User: The target is a GIY-YIG nuclease family protein from Chitinophaga, possibly just one domain of it, and the binder is a nanobody.

Target sequence: MKSKKELKDAYRQMTFRMGVFRLRNKKDNRVWIHHSMDLDRAWNSVRLQLQSDRHPNAALQEDWNRLGEENFMYEIVEELEDTRDPAVDYKKEVQALYKLCLEELQPYQDRGYHQQKS

Starting nanobody: EVQLVESGGGLVQPGGSLTLSCAASGFTITPLFMAWYRQAPGKKRELVAGVFIGGSTDYMDSVKGRFTISRDNAKNSVYLQMNSLRAEDTAVYYCAAGVRVRKYRIYWGQGTLVTVSS

This is the structural model for those sequences.
């Protein structure tokens, strides 16, 4: 029988694509970006939130409801290479990459759905 | 071919100062992010200070006001001025560079030991 630890260890051996993705409004090119430890499944998670009117970004949710799913694109912005280094906290490195993407994309106002921190 | 060479580590008394230097070579494009991390025994590496290609900086809370990071994009070099050193700053310090190749990859130096002791 597999223990919880054994199942957790097997899960950790799996390779996941991690990084930063965006949802882009095709009408005006405004973007909402976020990080994920599993880029291949991030779209389904975000789509479910938007479809159920439960996405935490109100402006994005309003445009989604008004324009419909077909007017949005899921795109990978940047993928973090997994070098399998046990000394590295990849969750924190994905969050740092997200900050870099915020600096590059500046997804505020006309460019996106984020609020700029002063 | 890609190399990060750290220097400036050593033994220093509490309240003292050190300057860490890191020269990066073998990159075809300027790193998007350069940083200093540190690792104490039994811990994962943690970001100490980082500087983005555009000049904005990020510091861990415990070093704000004591440490200053800077970079020279022409030389692909990054520096860490460490002032008012404390015993808890003792660690191996690693230079890191984040580069966009096909994926975003973090390159690491070999580390330089900083010991803060009476």
């Amino acid at each position: 029988m597999k223990s919880k630890k054994e199942l957790k260890d097997a899960y950790r051996q799996m390779t996941f694509r991690m990084g930063v993705f965006r949802l882009r409004n095709k009408k005006d090119n405004r973007v909402w970006i976020h990080h994920s430890m599993d880029l291949d499944r991030a779209w389904n998670s975000v789509r479910l939130q938007l479809q159920s009117d439960r996405h935490p970004n109100a402006a994005l949710q309003e445009d989604w409801n008004r324009l419909g799913e077909e007017n949005f694109m899921y795109e990978i912005v940047e993928e973090l290479e997994d070098t399998r280094d046990p000394a590295v906290d990849y969750k924190k490195e994905v969050q740092a990459l997200y900050k870099l993407c915020l600096e590059e994309l500046q997804p505020y106002q006309d460019r996106g759905y984020h609020q700029q921190k002063s | 071919e890609v190399q990060l060479v750290e220097s400036g580590g050593g033994l220093v008394q509490p309240g003292g100062s050190l300057t860490l230097s890191c020269a990066a070579s073998g990159f075809t494009i300027t790193p998007l992010f350069m940083a200093w991390y540190r690792q104490a025994p039994g811990k994962k590496r943690e970001l100490v200070a980082g500087v983005f290609i555009g000049g904005s900086t990020d510091y861990m809370d415990s070093v704000k006001g004591r440490f200053t990071i800077s970079r020279d994009n022409a030389k692909n070099s990054v520096y860490l001025q460490m002032n008012s050193l404390r015993a808890e700053d003792t660690a191996v310090y690693y230079c890191a560079a984040g580069v966009r190749v096909r994926k975003y990859r973090i390159y690491w130096g070999q580390g330089t030991l900083v010991t803060v002791s009476s």

Where do they meet?

Model: The site is a largely acidic stretch of the target, running from a strand at E78 and E79 through a loop into a helix that carries E93 to E104. Among the charges lie the target's leucines L80, L97 and L100. The nanobody's CDR3 runs along the strand and reaches the helix, CDR1 and CDR2 meet the helix, and framework residues touch the loop and target E93. Numbering is sequential along each chain and follows no antibody scheme. Every structure here is predicted, and each effect reflects a computed score for the interface rather than a measurement.

User: What does L32W do?

Model: In CDR1, L32 rests against target L100. With tryptophan, predicted affinity increases, making this the best design so far. W32 reaches target E78, L100, C101 and E104, and binder F33 now touches L100 too, although binder R100 and Y104 give up some contact with E78. The broad indole ring probably covers surface that leucine leaves open.

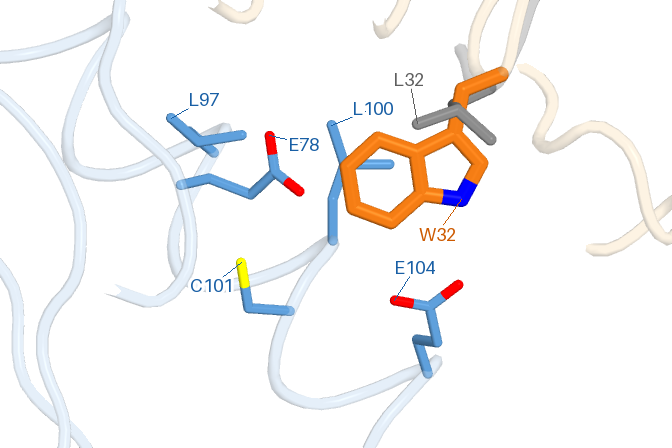
L32W beside target E78, L97, L100, C101 and E104, with the old side chain gray, the new one orange and target residues blue. Here and below, any dashes link polar atoms that lie close in one sampled model; the text follows the consensus of the predictions, so the two can differ.

User: What about adding V101E and I106L?

Model: Both are in CDR3, where V101 has no stable contact and I106 lies against target L80 and E93. Predicted binding is improved, and both substitutions are carried forward. E101 also lacks a steady partner, L106 touches only E93, and binder R105 loses its salt bridge to target E81. These contacts don't explain the gain, and neither substitution can be credited alone.

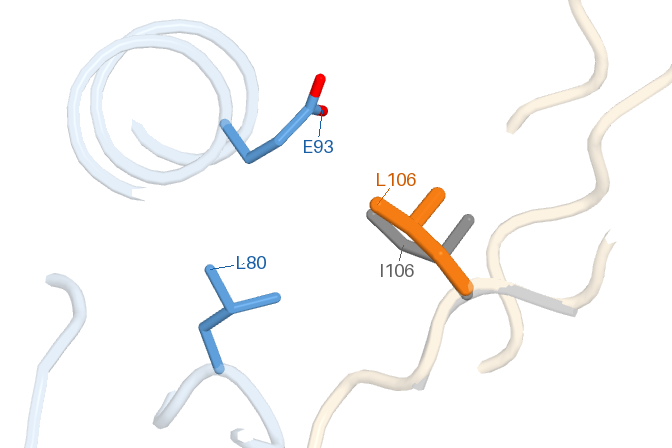
I106L with target L80 and E93.

User: How does F52I with R100H fare?

Model: F52 in CDR2 leans on target L100 and E103, while R100 in CDR3 forms salt bridges with target E78 and E104. The variant is far inferior by the score to the best design so far, and has no reliable placement on the target. Histidine is shorter than arginine and mostly neutral, so it may fail to bridge the glutamates, but F52I could also contribute.

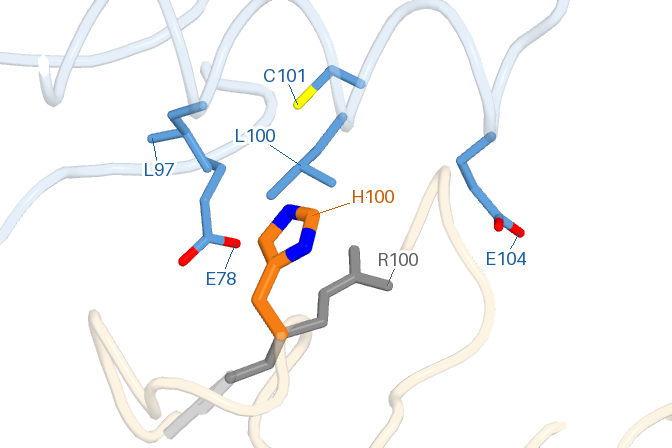
R100H near target E78, L97, L100, C101 and E104.

User: And D58L with L106N?

Model: D58 in CDR2 pairs with target K99, and binder L106 sits against target E93. Predicted affinity decreases sharply. The modelled complex is too uncertain to read contacts from. One substitution removes a complementary charge and the other makes a nonpolar contact residue polar, so either could be costly.

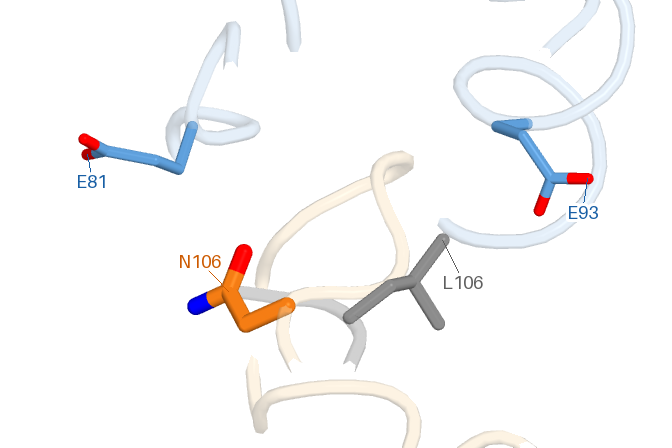
L106N, overlaid on the earlier design's pose, with target E81 and E93.

User: What happens with I29S?

Model: I29 in CDR1 makes no consistent contact with the target. Predicted binding is essentially unchanged, and the substitution is not kept. Serine finds no partner either, while binder E101 comes near the like charge of target E81. Position 29 seems to lie outside the interface, which would explain its tolerance.

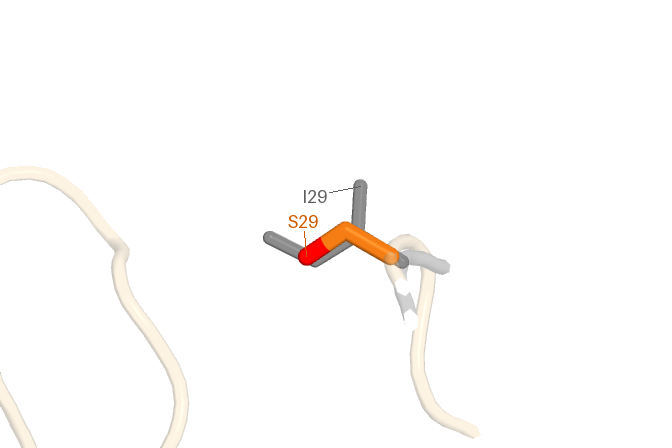
I29S, with no target residue close enough to draw.

User: Suppose R100H is paired with K103R?

Model: Binder R100 bridges target E78 and E104. K103, also in CDR3, lies along target E79 and E81 and forms a salt bridge with E79. Predicted binding is greatly reduced, with no dependable pose. Since K103R preserves the positive charge, R100H is the more obvious suspect, though the pair doesn't separate their effects.

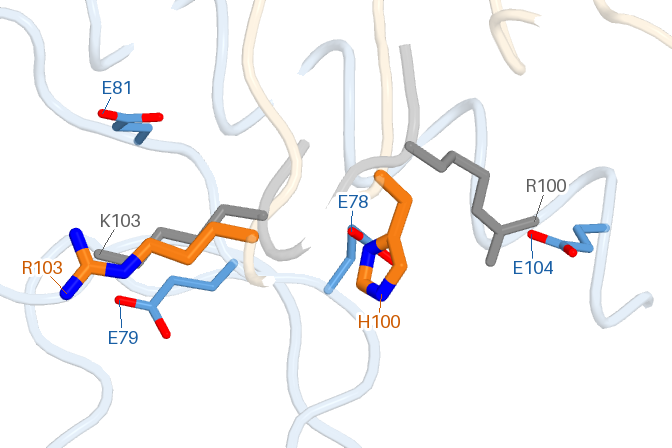
K103R and R100H with target E78, E79, E81 and E104.

User: What does D58R do?

Model: It reverses the charge of the binder aspartate that pairs with target K99. Predicted affinity decreases. R58 still touches K99, but the salt bridge gives way to neighboring positive charges, and repulsion is the likely cost. Among other shifts, binder R105 regains its bridge to target E81, while binder W32 loses contact with target E78 and binder Y104 with target L100.

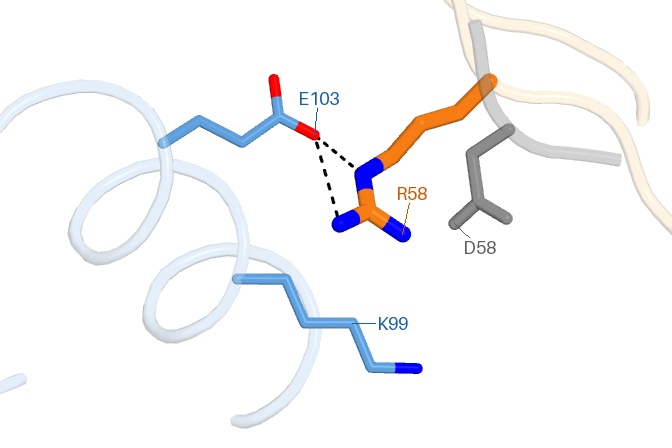
D58R with target K99 and E103.

User: How about R100K together with Y104N?

Model: Binder R100 pairs with target E78 and E104. Y104 in CDR3 makes backbone-to-backbone hydrogen bonds with target E79 and E81, and its side chain nestles among target L80, L97 and L100. By the score, this variant is far inferior, and its position on the target is unresolved. Asparagine probably cannot cover the leucines as a ring does, but the lysine may share the blame.

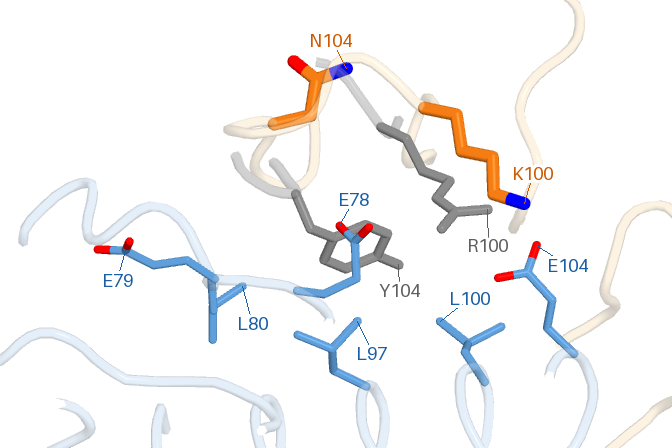
Y104N and R100K, overlaid on the earlier design's pose, with target E78, E79, L80, L97, L100 and E104.

User: And Y104F alone?

Model: This removes only the hydroxyl from the binder tyrosine that sits among the target's leucines. Predicted binding is reduced. F104 keeps the backbone hydrogen bonds and the contacts with target L97 and L100, but no longer touches L80, and binder K44 slips away from target A87. The hydroxyl may supply a little extra reach or help seat the ring.

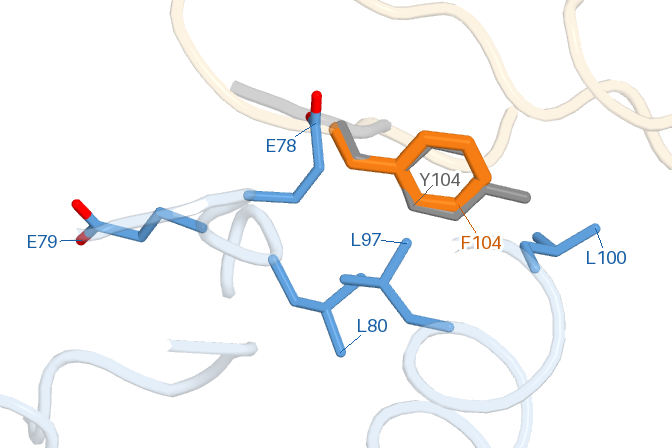
Y104F with target E78, E79, L80, L97 and L100.

User: What about R100K by itself?

Model: Lysine replaces the binder arginine that bridges target E78 and E104, keeping its charge. Predicted affinity decreases steeply. Yet K100 makes both salt bridges and presses against E78, and binder R105 gains a bridge to target E81, so the contacts don't account for the loss. Arginine's longer reach and flat guanidinium group may offer better hydrogen-bond geometry between the two glutamates.

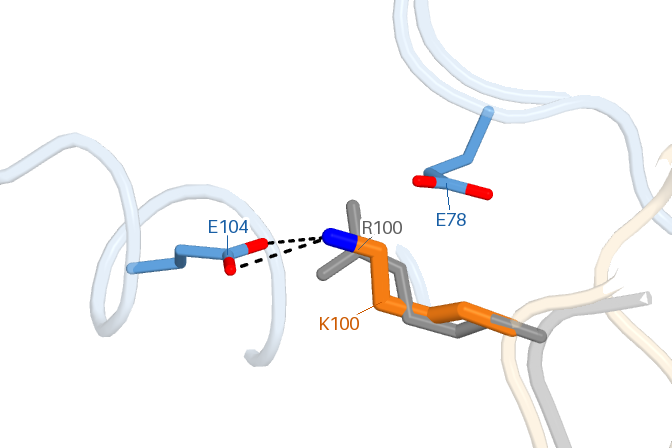
R100K with target E78 and E104.

User: What comes of R100N with Y104H?

Model: These replace the binder's arginine at target E78 and E104 and its tyrosine at the target's leucines. The result is far inferior by the score, and no trustworthy arrangement emerges. Asparagine is short and uncharged, and histidine is smaller and more polar than tyrosine, so both charge pairing and packing may suffer.

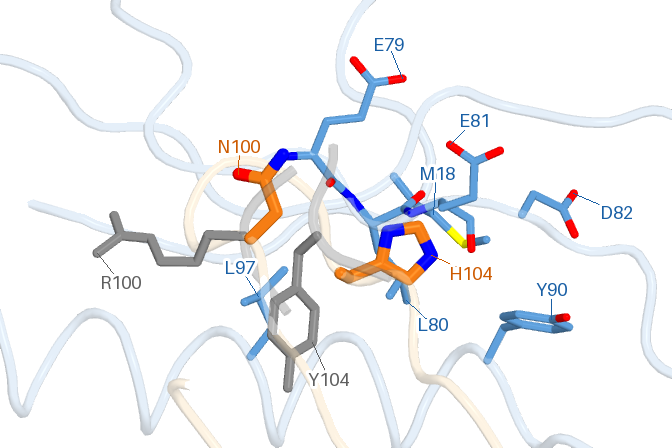
Y104H and R100N, overlaid on the earlier design's pose, with target residues including E79, L80, E81 and L97.

User: How does K103D fare?

Model: Binder K103 touches target E81 and forms a salt bridge with E79. With aspartate, predicted binding is strongly reduced. The nanobody is modelled in a different pose, where D103 lies near another negative residue, target E75. An acid facing E79 and E81 would plausibly be repelled, disfavoring the original arrangement.

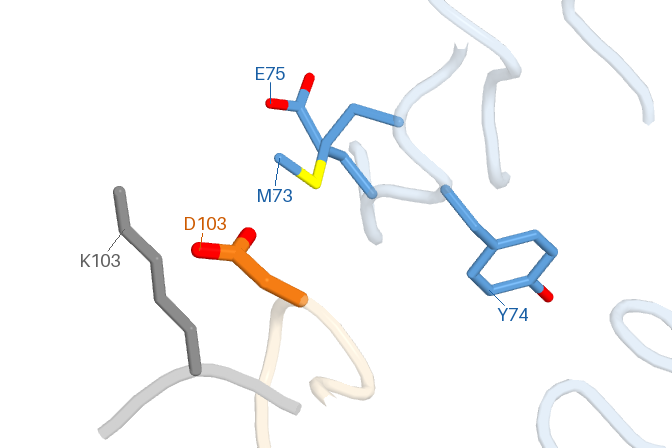
K103D, with the earlier binder overlaid on the variant's pose, near target M73, Y74 and E75.

User: What about Y104W?

Model: Binder Y104 fits against target L80, L97 and L100 while its backbone pairs with the target's. Tryptophan brings a large decrease in predicted affinity, and the nanobody cannot be placed with confidence. The larger ring may not fit without disturbing that backbone pairing.

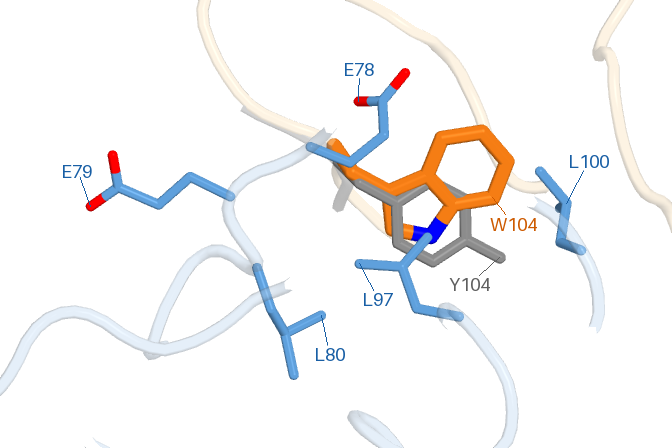
Y104W with target E78, E79, L80, L97 and L100.

User: And I29S combined with F52S?

Model: Binder I29 has no steady partner, and binder F52 lies against target L100 and E103. This variant is superior by the score and becomes the best design so far, with both substitutions kept. S29 still makes no stable contact, while S52 donates a hydrogen bond to target E103. Because I29S alone changes little, F52S is the likely source of the gain. A small hydroxyl side chain may suit the glutamate better than a bulky nonpolar ring.

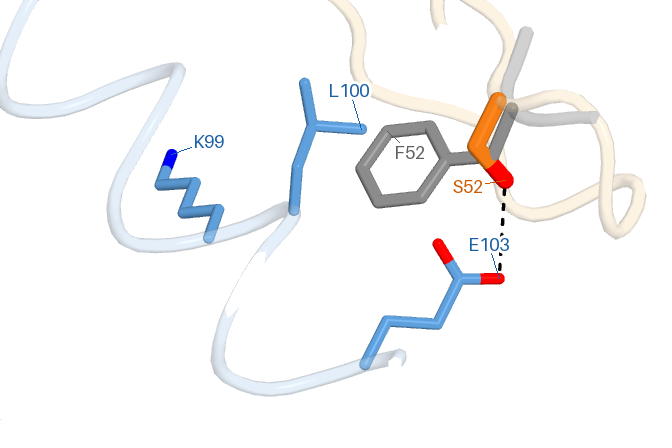
F52S with target K99, L100 and E103.

User: What do S52E and K103N do together?

Model: Binder S52 hydrogen-bonds to target E103, and binder K103 pairs with target E79 while touching E81. Predicted binding is much reduced, leaving the pose uncertain. E52 would put a negative charge near E103, and N103 cannot form a salt bridge. Either or both could be responsible.

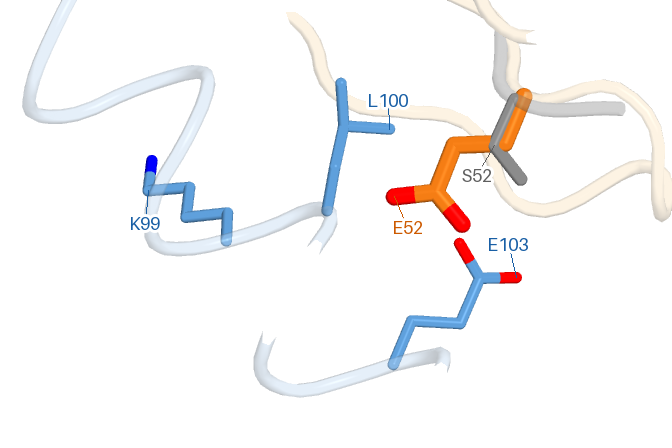
S52E, overlaid on the earlier design's pose, with target K99, L100 and E103.

User: How about Y104H on its own?

Model: The binder's tyrosine still contacts target L80, L97 and L100. With histidine there, predicted affinity decreases greatly, and there is no credible pose to inspect. A smaller, more polar ring probably matches the leucines poorly. Together with the phenylalanine and tryptophan variants, this suggests that being aromatic is not enough.

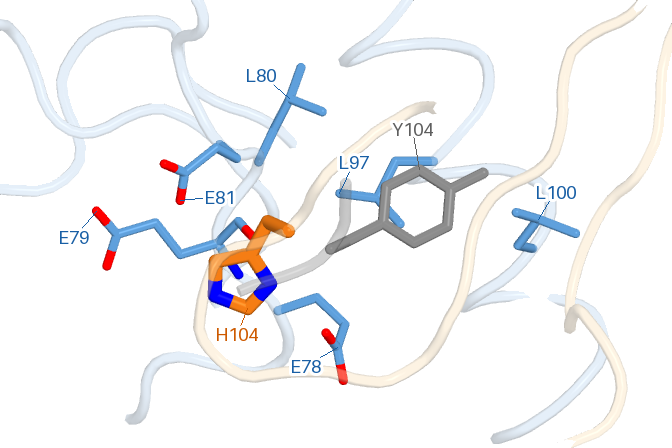
Y104H, overlaid on the earlier design's pose, with target E78, E79, L80, E81, L97 and L100.

User: And K103L?

Model: Binder K103 runs alongside target E79 and E81, pairing its charge with E79. The leucine variant is far inferior by the score, with no well-defined placement. Leucine offers hydrocarbon bulk without the amine, so positive charge appears important here, as the aspartate variant also suggests.

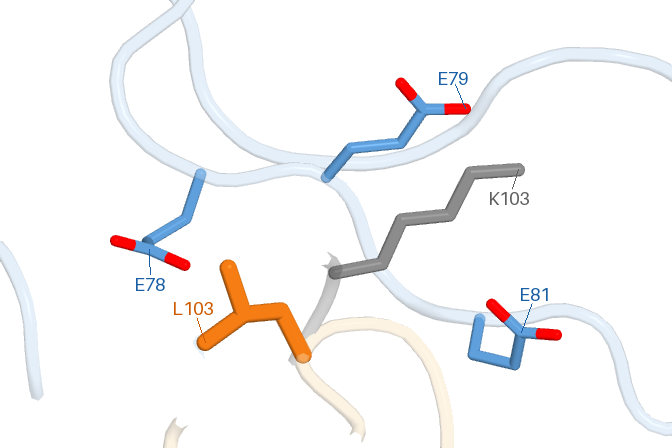
K103L, overlaid on the earlier design's pose, with target E78, E79 and E81.

User: Which design is best overall?

Model: It carries I29S, L32W, F52S, V101E and I106L. It is far superior to the starting nanobody by the score, and its interface is predicted with confidence.

Final nanobody: EVQLVESGGGLVQPGGSLTLSCAASGFTSTPWFMAWYRQAPGKKRELVAGVSIGGSTDYMDSVKGRFTISRDNAKNSVYLQMNSLRAEDTAVYYCAAGVRERKYRLYWGQGTLVTVSS

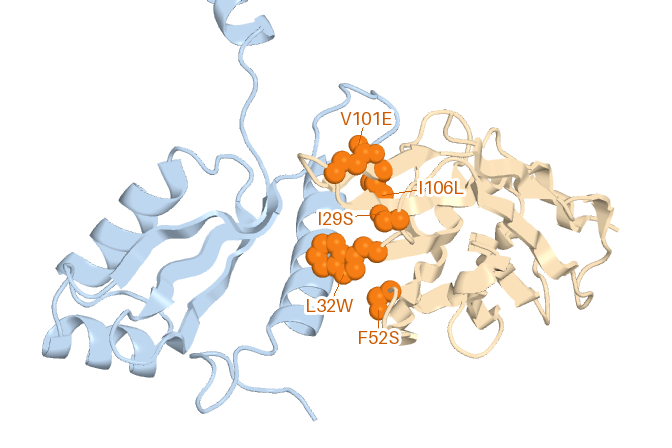
The whole final complex, with the target pale blue, the binder pale orange and side chains that differ from the start as orange spheres.

User: So what does this target want from a binder?

Model: The predictions favor a CDR3 that matches the target's glutamates and covers its leucines. That means arginine at binder position 100 for target E78 and E104, lysine at 103 for target E79, and tyrosine at 104, with its side chain on target L80, L97 and L100 and its backbone bonded to E79 and E81.

Along the helix, they favor tryptophan at binder position 32 over target L100 and C101, a small hydrogen-bonding serine at 52 joining binder S56 at target E103, and aspartate at 58 opposite target K99. Binder Y37 and L106 meet target E93, and framework K44, R45 and W108 contact the target's loop, though no variant tests the framework.

The predictions argue against replacing binder R100, even with lysine, against an acidic or nonpolar residue at 103, and against swapping Y104 for another ring. They also disfavor arginine at binder position 58: although the site is acidic overall, each charge needs to suit its immediate neighbor on the target.